# Questions and answers on a nanobody against a DUF1257 domain-containing protein

Q: Where does this binding site start to get interesting?

A: At a glutamate in one of the target's loops. It carries a negative charge, so a binder can meet it with a positive one. The target is a DUF1257 domain-containing protein from Cyanobacteriota, and the binder is a nanobody. No one has measured any of this: structures and binding effects alike are computed, so read each effect as a prediction.

Target sequence: MSHFSTLRTKITDAEILKSSLCDLGVTVKTEDSIRGYNGQNVRADIVAVLEGDYDIGWSRNADGSFDLIADLWGVAKKHNQTELINSINQKYAVNKTLSEVKRPGLQNANVRLVLQ

Starting nanobody: QVQLVESGGGLVQAGDSLRLSCAASGRTSSLNTMAWFRQAPGKEREFVAAIRLSSGTTYYADSVRGRFTISKDNAKNTVNLRMNSLKSEDTAIYYCAARSRSYPLLPGLPEFYDYWGQGTQVTVSS

Residues are numbered sequentially along each chain shown, not by an antibody scheme.

Q: What does the starting design do at the site?

A: The glutamate is the target's Glu51, and the binder's Arg52, in CDR2, forms a salt bridge with it. Nearby, the binder's Tyr59 lies against the target's Gly25. In CDR3, Leu105 rests on His79 and Leu84, Leu106 on Leu24 and Leu84, Pro107 on Gly25, and Leu109 on Leu24, while Gly108 hydrogen-bonds backbone to backbone with Leu24. From the framework, Phe47 covers Asp23 and Gly25, and Asp62 sits on Ser19 and bonds through its backbone to Asp23.

Below, "the parent" is the best design so far. Each mutant is built from it and compared with it.

## 1. Proline 104 to valine, leucine 105 to histidine

Q: If these two CDR3 edits were adopted together, would they be worth keeping for binding?

A: Yes, predicted binding improves, and this mutant becomes the parent. Residue 104 has no steady target contact before or after. Leu105 rests on the target's His79 and Leu84; His105 stays on His79, hydrogen-bonds to it, and also bonds to the backbone of Lys78. A polar side chain probably suits this polar patch better than leucine, though the edits are not tested apart.

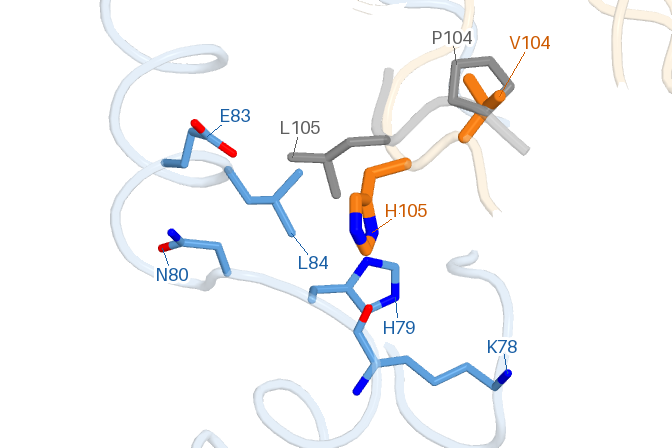
Leucine 105 to histidine and proline 104 to valine, near the target's Lys78, His79, Asn80, Glu83 and Leu84; old side chains are gray, new ones orange and target residues blue. Here and below, any dashes link polar atoms that lie close in one sampled model; the text counts only contacts that most of the models share.

## 2. Tyrosine 103 to phenylalanine, histidine 105 to leucine

Q: I'm tempted to drop this CDR3 pair from the panel. Would that mean missing a better binder?

A: No, drop it; predicted binding falls sharply, and the parent stays. In the parent, Tyr103 only grazes the target's Lys78 and His79, while His105 holds its hydrogen bonds there. In the mutant, the model can't settle on a placement, so no new contacts can be trusted. Both edits remove polar groups, which may hurt here, but the pair can't say which matters more.

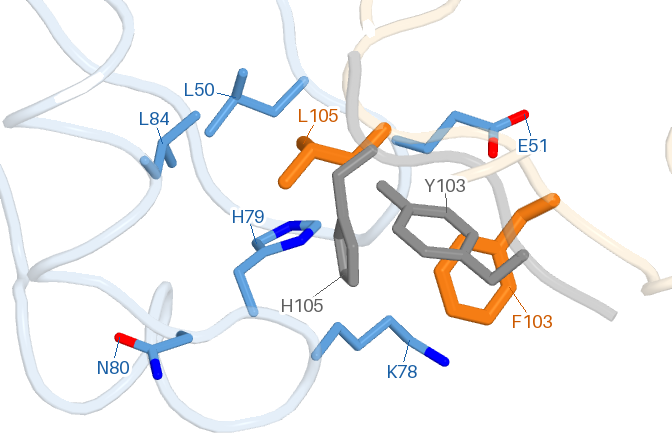
Histidine 105 to leucine and tyrosine 103 to phenylalanine, with the target's Leu50, Glu51, Lys78, His79, Asn80 and Leu84.

## 3. Arginine 52 to histidine

Q: How does this CDR2 mutant fare against the target compared with the parent?

A: It fares worse, by prediction, so arginine stays. Arg52 makes a salt bridge with the target's Glu51. His52 still reaches Glu51, with a hydrogen bond and side-chain packing. The likely reason for the loss is charge: arginine is reliably positive, histidine much less so.

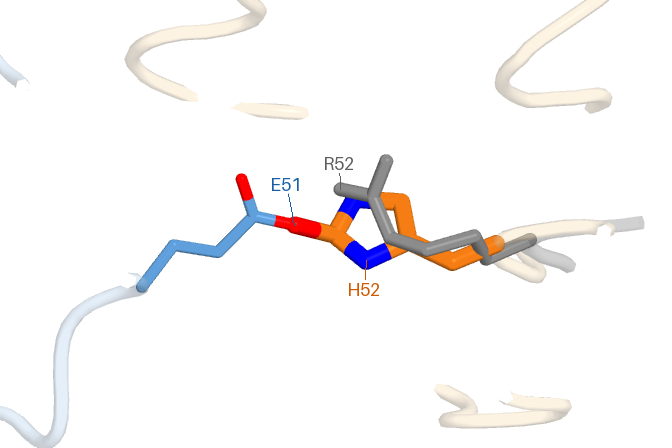
Arginine 52 to histidine, beside the target's Glu51.

## 4. Tyrosine 103 to asparagine, valine 104 to threonine

Q: Are these CDR3 edits likely to make the binder stickier toward the target?

A: Yes, likely stickier, and the mutant becomes the new parent. The contacts don't make the reason obvious. Tyr103's light touch on Lys78 and His79 disappears, Thr104 only brushes His79, and the binder's His105 loses its hydrogen bond to His79. Elsewhere, the binder's Tyr59 now also covers the target's Val26. Two more polar side chains beside a polar patch may help, but the credit can't be divided between them.

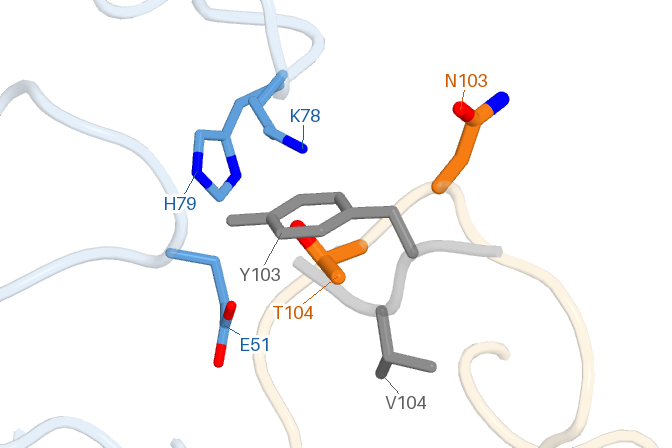
Tyrosine 103 to asparagine and valine 104 to threonine, near the target's Glu51, Lys78 and His79.

## 5. Arginine 52 to tyrosine, histidine 105 to glutamine

Q: Would adopting this pair, one edit in CDR2 and one in CDR3, be worthwhile for binding?

A: No, predicted binding declines, and the parent is kept. Tyr52 still lies against the target's Glu51, but the salt bridge is gone. His105, which by now only skims Asn80 and Glu83, gives way to a glutamine that skims Glu83 alone. Leu106 picks up Val26. Losing the positive charge opposite Glu51 is the likeliest cause, though the glutamine may contribute.

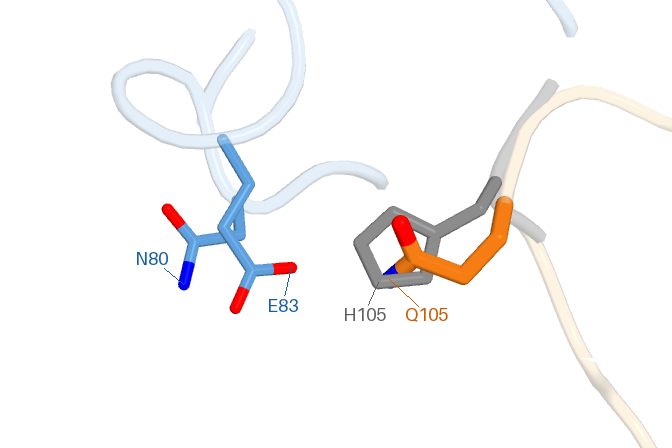
Histidine 105 to glutamine, near the target's Asn80 and Glu83.

## 6. Threonine 104 to tryptophan, glycine 108 to lysine

Q: Suppose I leave this CDR3 pair out. Do I lose a better binder?

A: No, leave it out; the prediction is far worse, and the parent stands. Thr104 just brushes the target's His79, whereas Gly108 shares a backbone-to-backbone hydrogen bond with Leu24. The mutant gets no reliable placement. Both new side chains are much larger than the old ones, so crowding is a fair guess, but the two effects can't be separated.

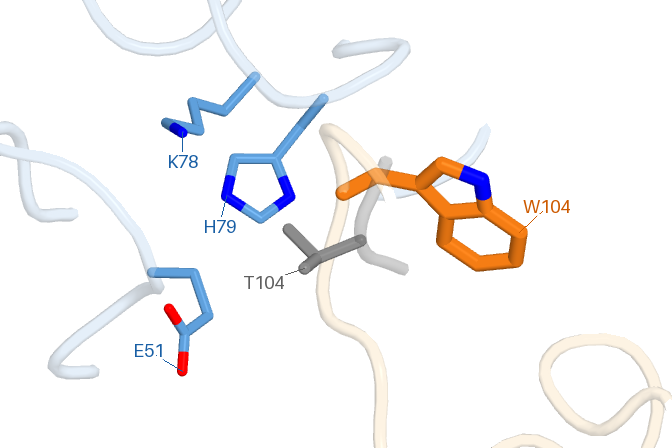
Threonine 104 to tryptophan, the variant laid onto the parent's pose, with the target's Glu51, Lys78 and His79.

## 7. Leucine 109 to phenylalanine

Q: Briefly, how does this CDR3 mutant do beside the parent?

A: Much worse, as modelled, and the parent is unchanged. Leu109 rests on the target's Leu24. With phenylalanine the predicted complex loses its definite arrangement. Both side chains are greasy, so the problem is probably the size or shape of the ring rather than its polarity.

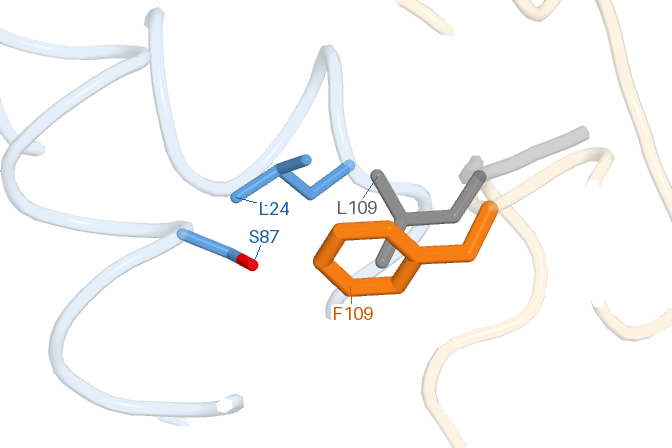
Leucine 109 to phenylalanine, near the target's Leu24 and Ser87.

## 8. Tyrosine 59 to phenylalanine, leucine 106 to methionine

Q: Is this pair, in CDR2 and CDR3, likely to make the binder hold the target more tightly?

A: No, it is likely to hold far less tightly, so the parent carries on. Phe59 keeps the contact with the target's Gly25 but loses Val26. Met106 keeps Leu24 and Leu84 and adds Ser87. These modest shifts don't explain so large a predicted drop, and neither edit can be blamed alone.

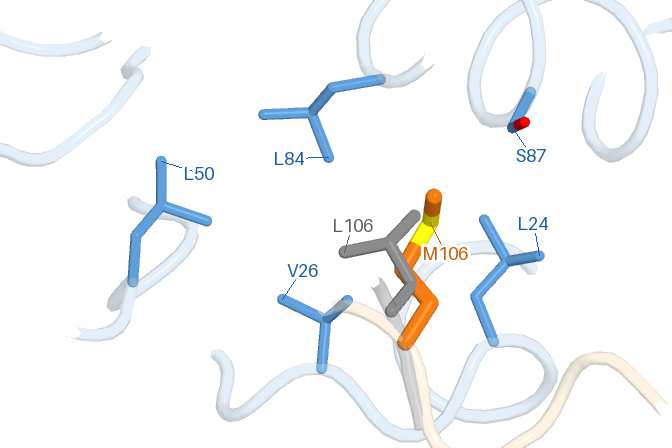
Leucine 106 to methionine, with the target's Leu24, Val26, Leu50, Leu84 and Ser87.

## 9. Tyrosine 59 to asparagine

Q: If this single CDR2 edit were adopted, would it be worth keeping?

A: Yes, predicted binding improves greatly, and this is the new parent. Tyr59 covers the target's Gly25 and Val26. Asn59 stays on Gly25 and gains a hydrogen bond to Thr27. Other binder residues shift too: Arg99 forms a salt bridge with Glu51, Thr104 settles on His79, and Leu106 reaches Val26. A small polar side chain seems to suit this loop.

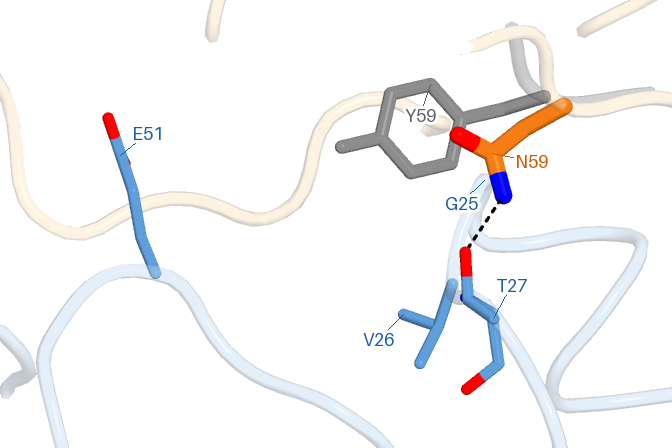
Tyrosine 59 to asparagine, near the target's Gly25, Val26, Thr27 and Glu51.

## 10. Asparagine 59 to tyrosine, histidine 105 to leucine

Q: I'm inclined to skip this pair, which restores two starting residues. Is a better binder being missed?

A: No, skip it; predicted binding declines, and the parent remains. Tyr59 regains the target's Val26 but gives up the hydrogen bond to Thr27, and Arg99 loses its salt bridge with Glu51. Residue 105 only skims Glu83 either way. The lost polar contacts are the likely reason, though the edits are tested together.

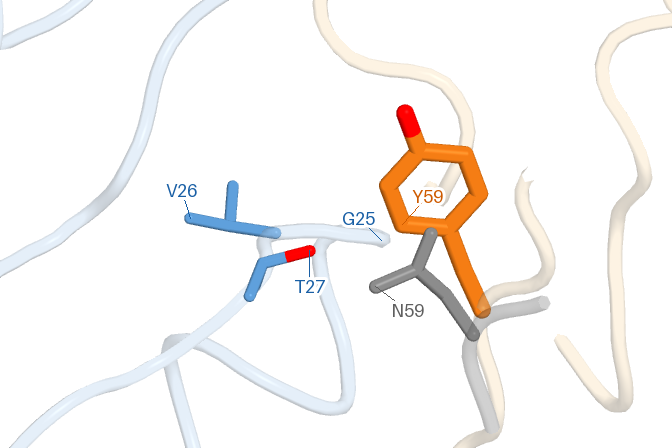
Asparagine 59 to tyrosine, near the target's Gly25, Val26 and Thr27.

## 11. Threonine 104 to glutamate

Q: How does this CDR3 mutant compare with the parent, in short?

A: It compares poorly: predicted binding is worse, and threonine stays. Thr104 sits firmly on the target's His79. Glu104 makes only faint contact with Lys78, His79 and Asn80. Its negative charge might have been expected to suit Lys78, but no salt bridge forms, and Glu83 nearby may make that charge unwelcome.

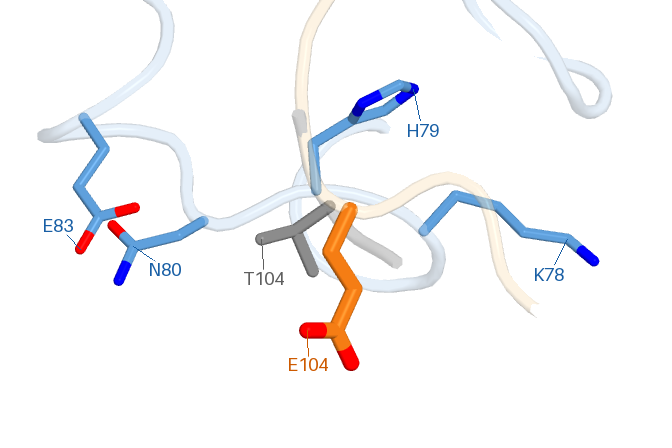
Threonine 104 to glutamate, near the target's Lys78, His79, Asn80 and Glu83.

## 12. Proline 107 to asparagine, leucine 109 to valine

Q: Do these two CDR3 edits look likely to strengthen the grip on the target?

A: No, the grip is predicted to weaken severely, and the parent is retained. Pro107 covers the target's Gly25, and Leu109 covers Leu24. The mutant yields no dependable model of the complex. Asparagine is more polar than proline, and valine is smaller than leucine, so a poorer greasy fit is plausible, with the blame undivided.

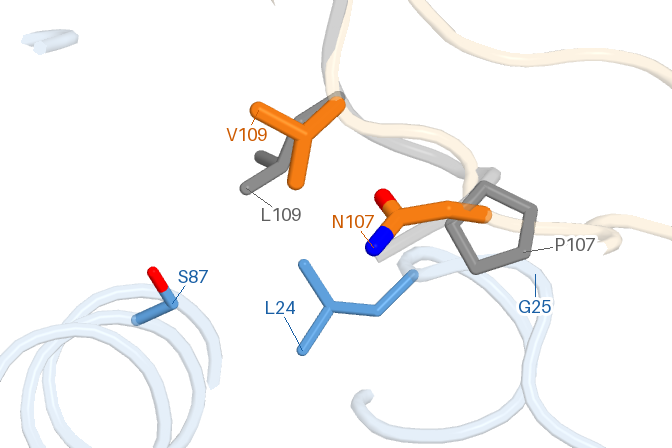
Proline 107 to asparagine and leucine 109 to valine, the variant laid onto the parent's pose, with the target's Leu24, Gly25 and Ser87.

## 13. Histidine 105 to valine, leucine 106 to tryptophan

Q: Would this CDR3 pair be worth adopting for binding purposes?

A: No, predicted binding drops steeply, and the parent holds. Yet Trp106 touches more of the target than Leu106: it keeps Leu24, Val26 and Leu84, adds Leu50, Ser87 and Ile88, and hydrogen-bonds to the backbone of Leu84. Val105 loses the faint touch on Glu83. More contact doesn't mean better predicted binding; the bulky ring may carry a cost the contacts don't show.

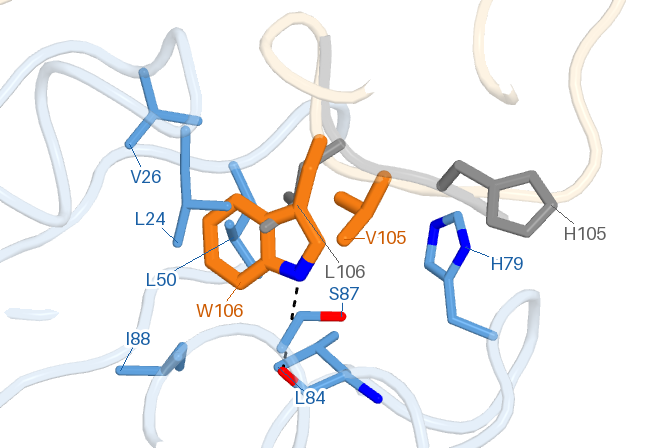
Leucine 106 to tryptophan and histidine 105 to valine, with the target's Leu24, Val26, Leu50, His79, Leu84, Ser87 and Ile88.

## 14. Threonine 104 to valine, proline 107 to methionine

Q: If I cut this CDR3 pair from the panel, do I give up an improvement?

A: No, cut it; binding is predicted to be worse, and the parent stays. Val104 gains the target's Glu51 and Lys78 while keeping His79, but Met107 merely grazes Leu24 and Gly25, where Pro107 sat firmly. Arg99 loses its salt bridge with Glu51, and Leu106 loses Val26. Those losses probably outweigh the gains, which include a hydrogen bond from Asn59 to the backbone of Gly25.

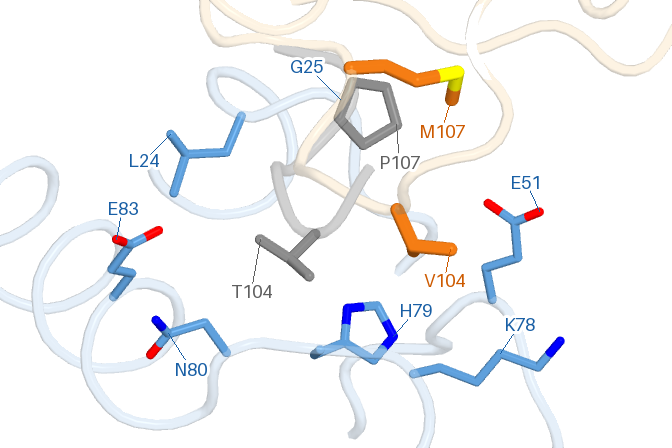
Threonine 104 to valine and proline 107 to methionine, with the target's Leu24, Gly25, Glu51, Lys78, His79, Asn80 and Glu83.

## 15. Asparagine 59 to leucine

Q: In brief, how does this CDR2 mutant fare against the parent?

A: It fares far worse in the prediction, so asparagine is kept. Leu59 still lies on the target's Gly25, but the hydrogen bond to Thr27 is gone. Leucine has no polar group in its side chain to replace it, which is the likely reason.

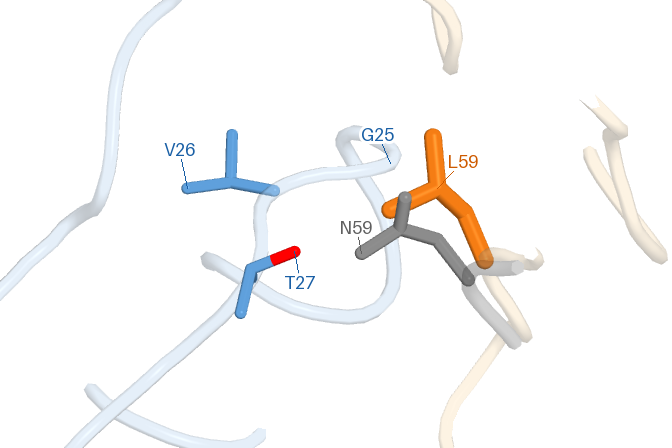
Asparagine 59 to leucine, near the target's Gly25, Val26 and Thr27.

## 16. Proline 107 to alanine

Q: Is trimming this CDR3 residue likely to make the binder stickier?

A: No, likely less sticky, and proline remains in the parent. Pro107 covers the target's Gly25. Ala107 gives that up for a backbone-to-backbone hydrogen bond with Leu24, Arg52 adds packing on Glu51, and Thr104 loses its hold on His79. The smaller side chain probably covers the loop less well.

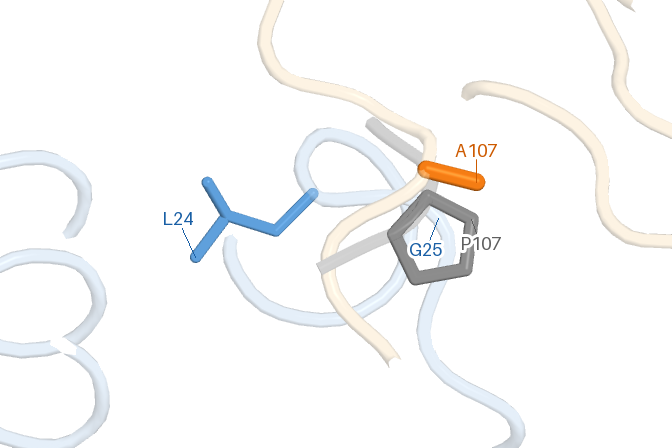
Proline 107 to alanine, near the target's Leu24 and Gly25.

## 17. Phenylalanine 112 to glycine

Q: Would this CDR3 edit earn its place in the binder?

A: Not especially; predicted binding barely changes, and the parent is kept. Phe112 only grazes the target's Glu51, and Gly112 makes no steady contact. Thr104 shifts from His79 to Lys78. With so little contact to lose, a near-neutral result is unsurprising.

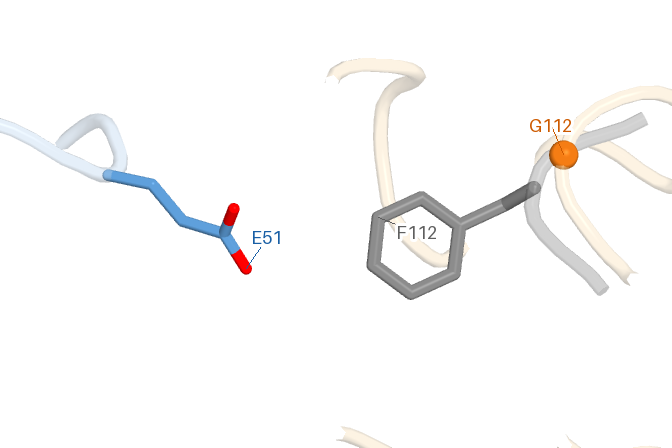
Phenylalanine 112 to glycine, beside the target's Glu51.

## 18. Glycine 108 to glutamate

Q: Can this CDR3 edit be dropped without missing a better binder?

A: Yes, drop it; predicted binding is far worse, and the parent stays. Gly108 meets the target's Leu24 through a backbone-to-backbone hydrogen bond. With glutamate, the model finds no convincing placement. Glycine has no side chain, so a large charged one probably doesn't fit, and the target's Asp23 nearby may add repulsion.

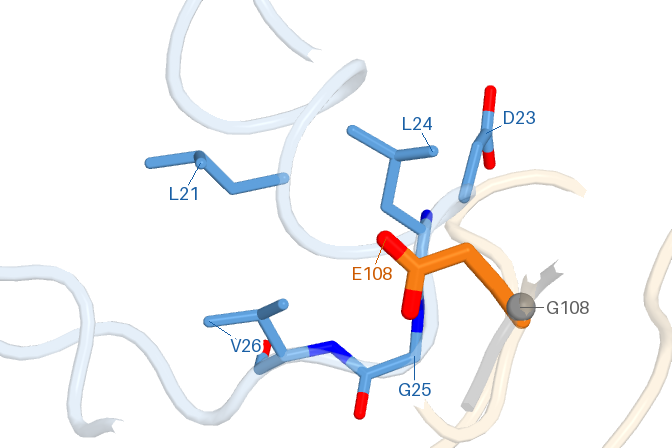
Glycine 108 to glutamate, the variant laid onto the parent's pose, with the target's Leu21, Asp23, Leu24, Gly25 and Val26.

## The best design

Q: Which design comes out on top?

A: The mutant made by tyrosine 59 to asparagine, which also carries Asn103, Thr104 and His105 from earlier edits. It is predicted to bind far better than the starting design.

Final nanobody: QVQLVESGGGLVQAGDSLRLSCAASGRTSSLNTMAWFRQAPGKEREFVAAIRLSSGTTNYADSVRGRFTISKDNAKNTVNLRMNSLKSEDTAIYYCAARSRSNTHLPGLPEFYDYWGQGTQVTVSS

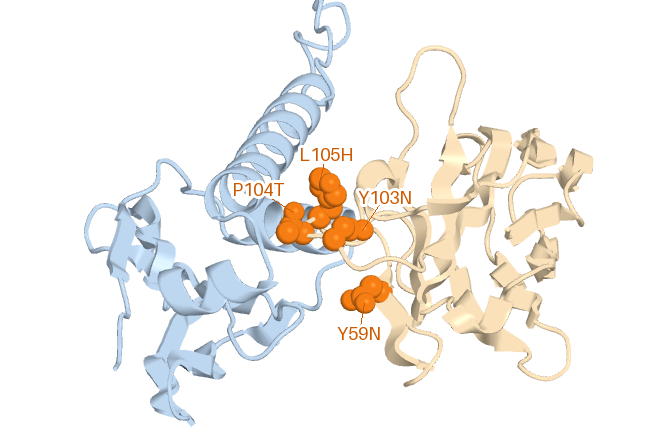
The whole final complex, with the target pale blue, the binder pale orange, and the side chains that differ from the start as orange spheres.

## What this target wants from a binder

Q: What do the predictions favor at each position?

A: Opposite the target's Glu51, they favor arginine at 52; histidine does worse alone, and tyrosine does worse in a pair. Arg99 adds a second salt bridge in the final design.

Facing the Gly25 to Thr27 loop, they favor asparagine at 59, small and able to hydrogen-bond to Thr27. Leucine there is far worse.

Against Leu24 and its neighbors, they favor leucine at 109, where phenylalanine fails alone, and probably at 106, where methionine and tryptophan fail only in pairs. Pro107 should stay to cover Gly25, and Gly108 should stay free of a side chain.

Near Lys78 and His79, they favor modest polar residues: threonine at 104, and more tentatively asparagine at 103 and histidine at 105, which were only tested in pairs. Avoid glutamate at 104. Position 112 seems tolerant, at least of glycine.

Phe47 and Asp62 also touch the target but were never varied, so their importance is untested. Above all, don't chase contact for its own sake: the mutant with tryptophan at 106 touches more of the target and is still predicted to bind far worse.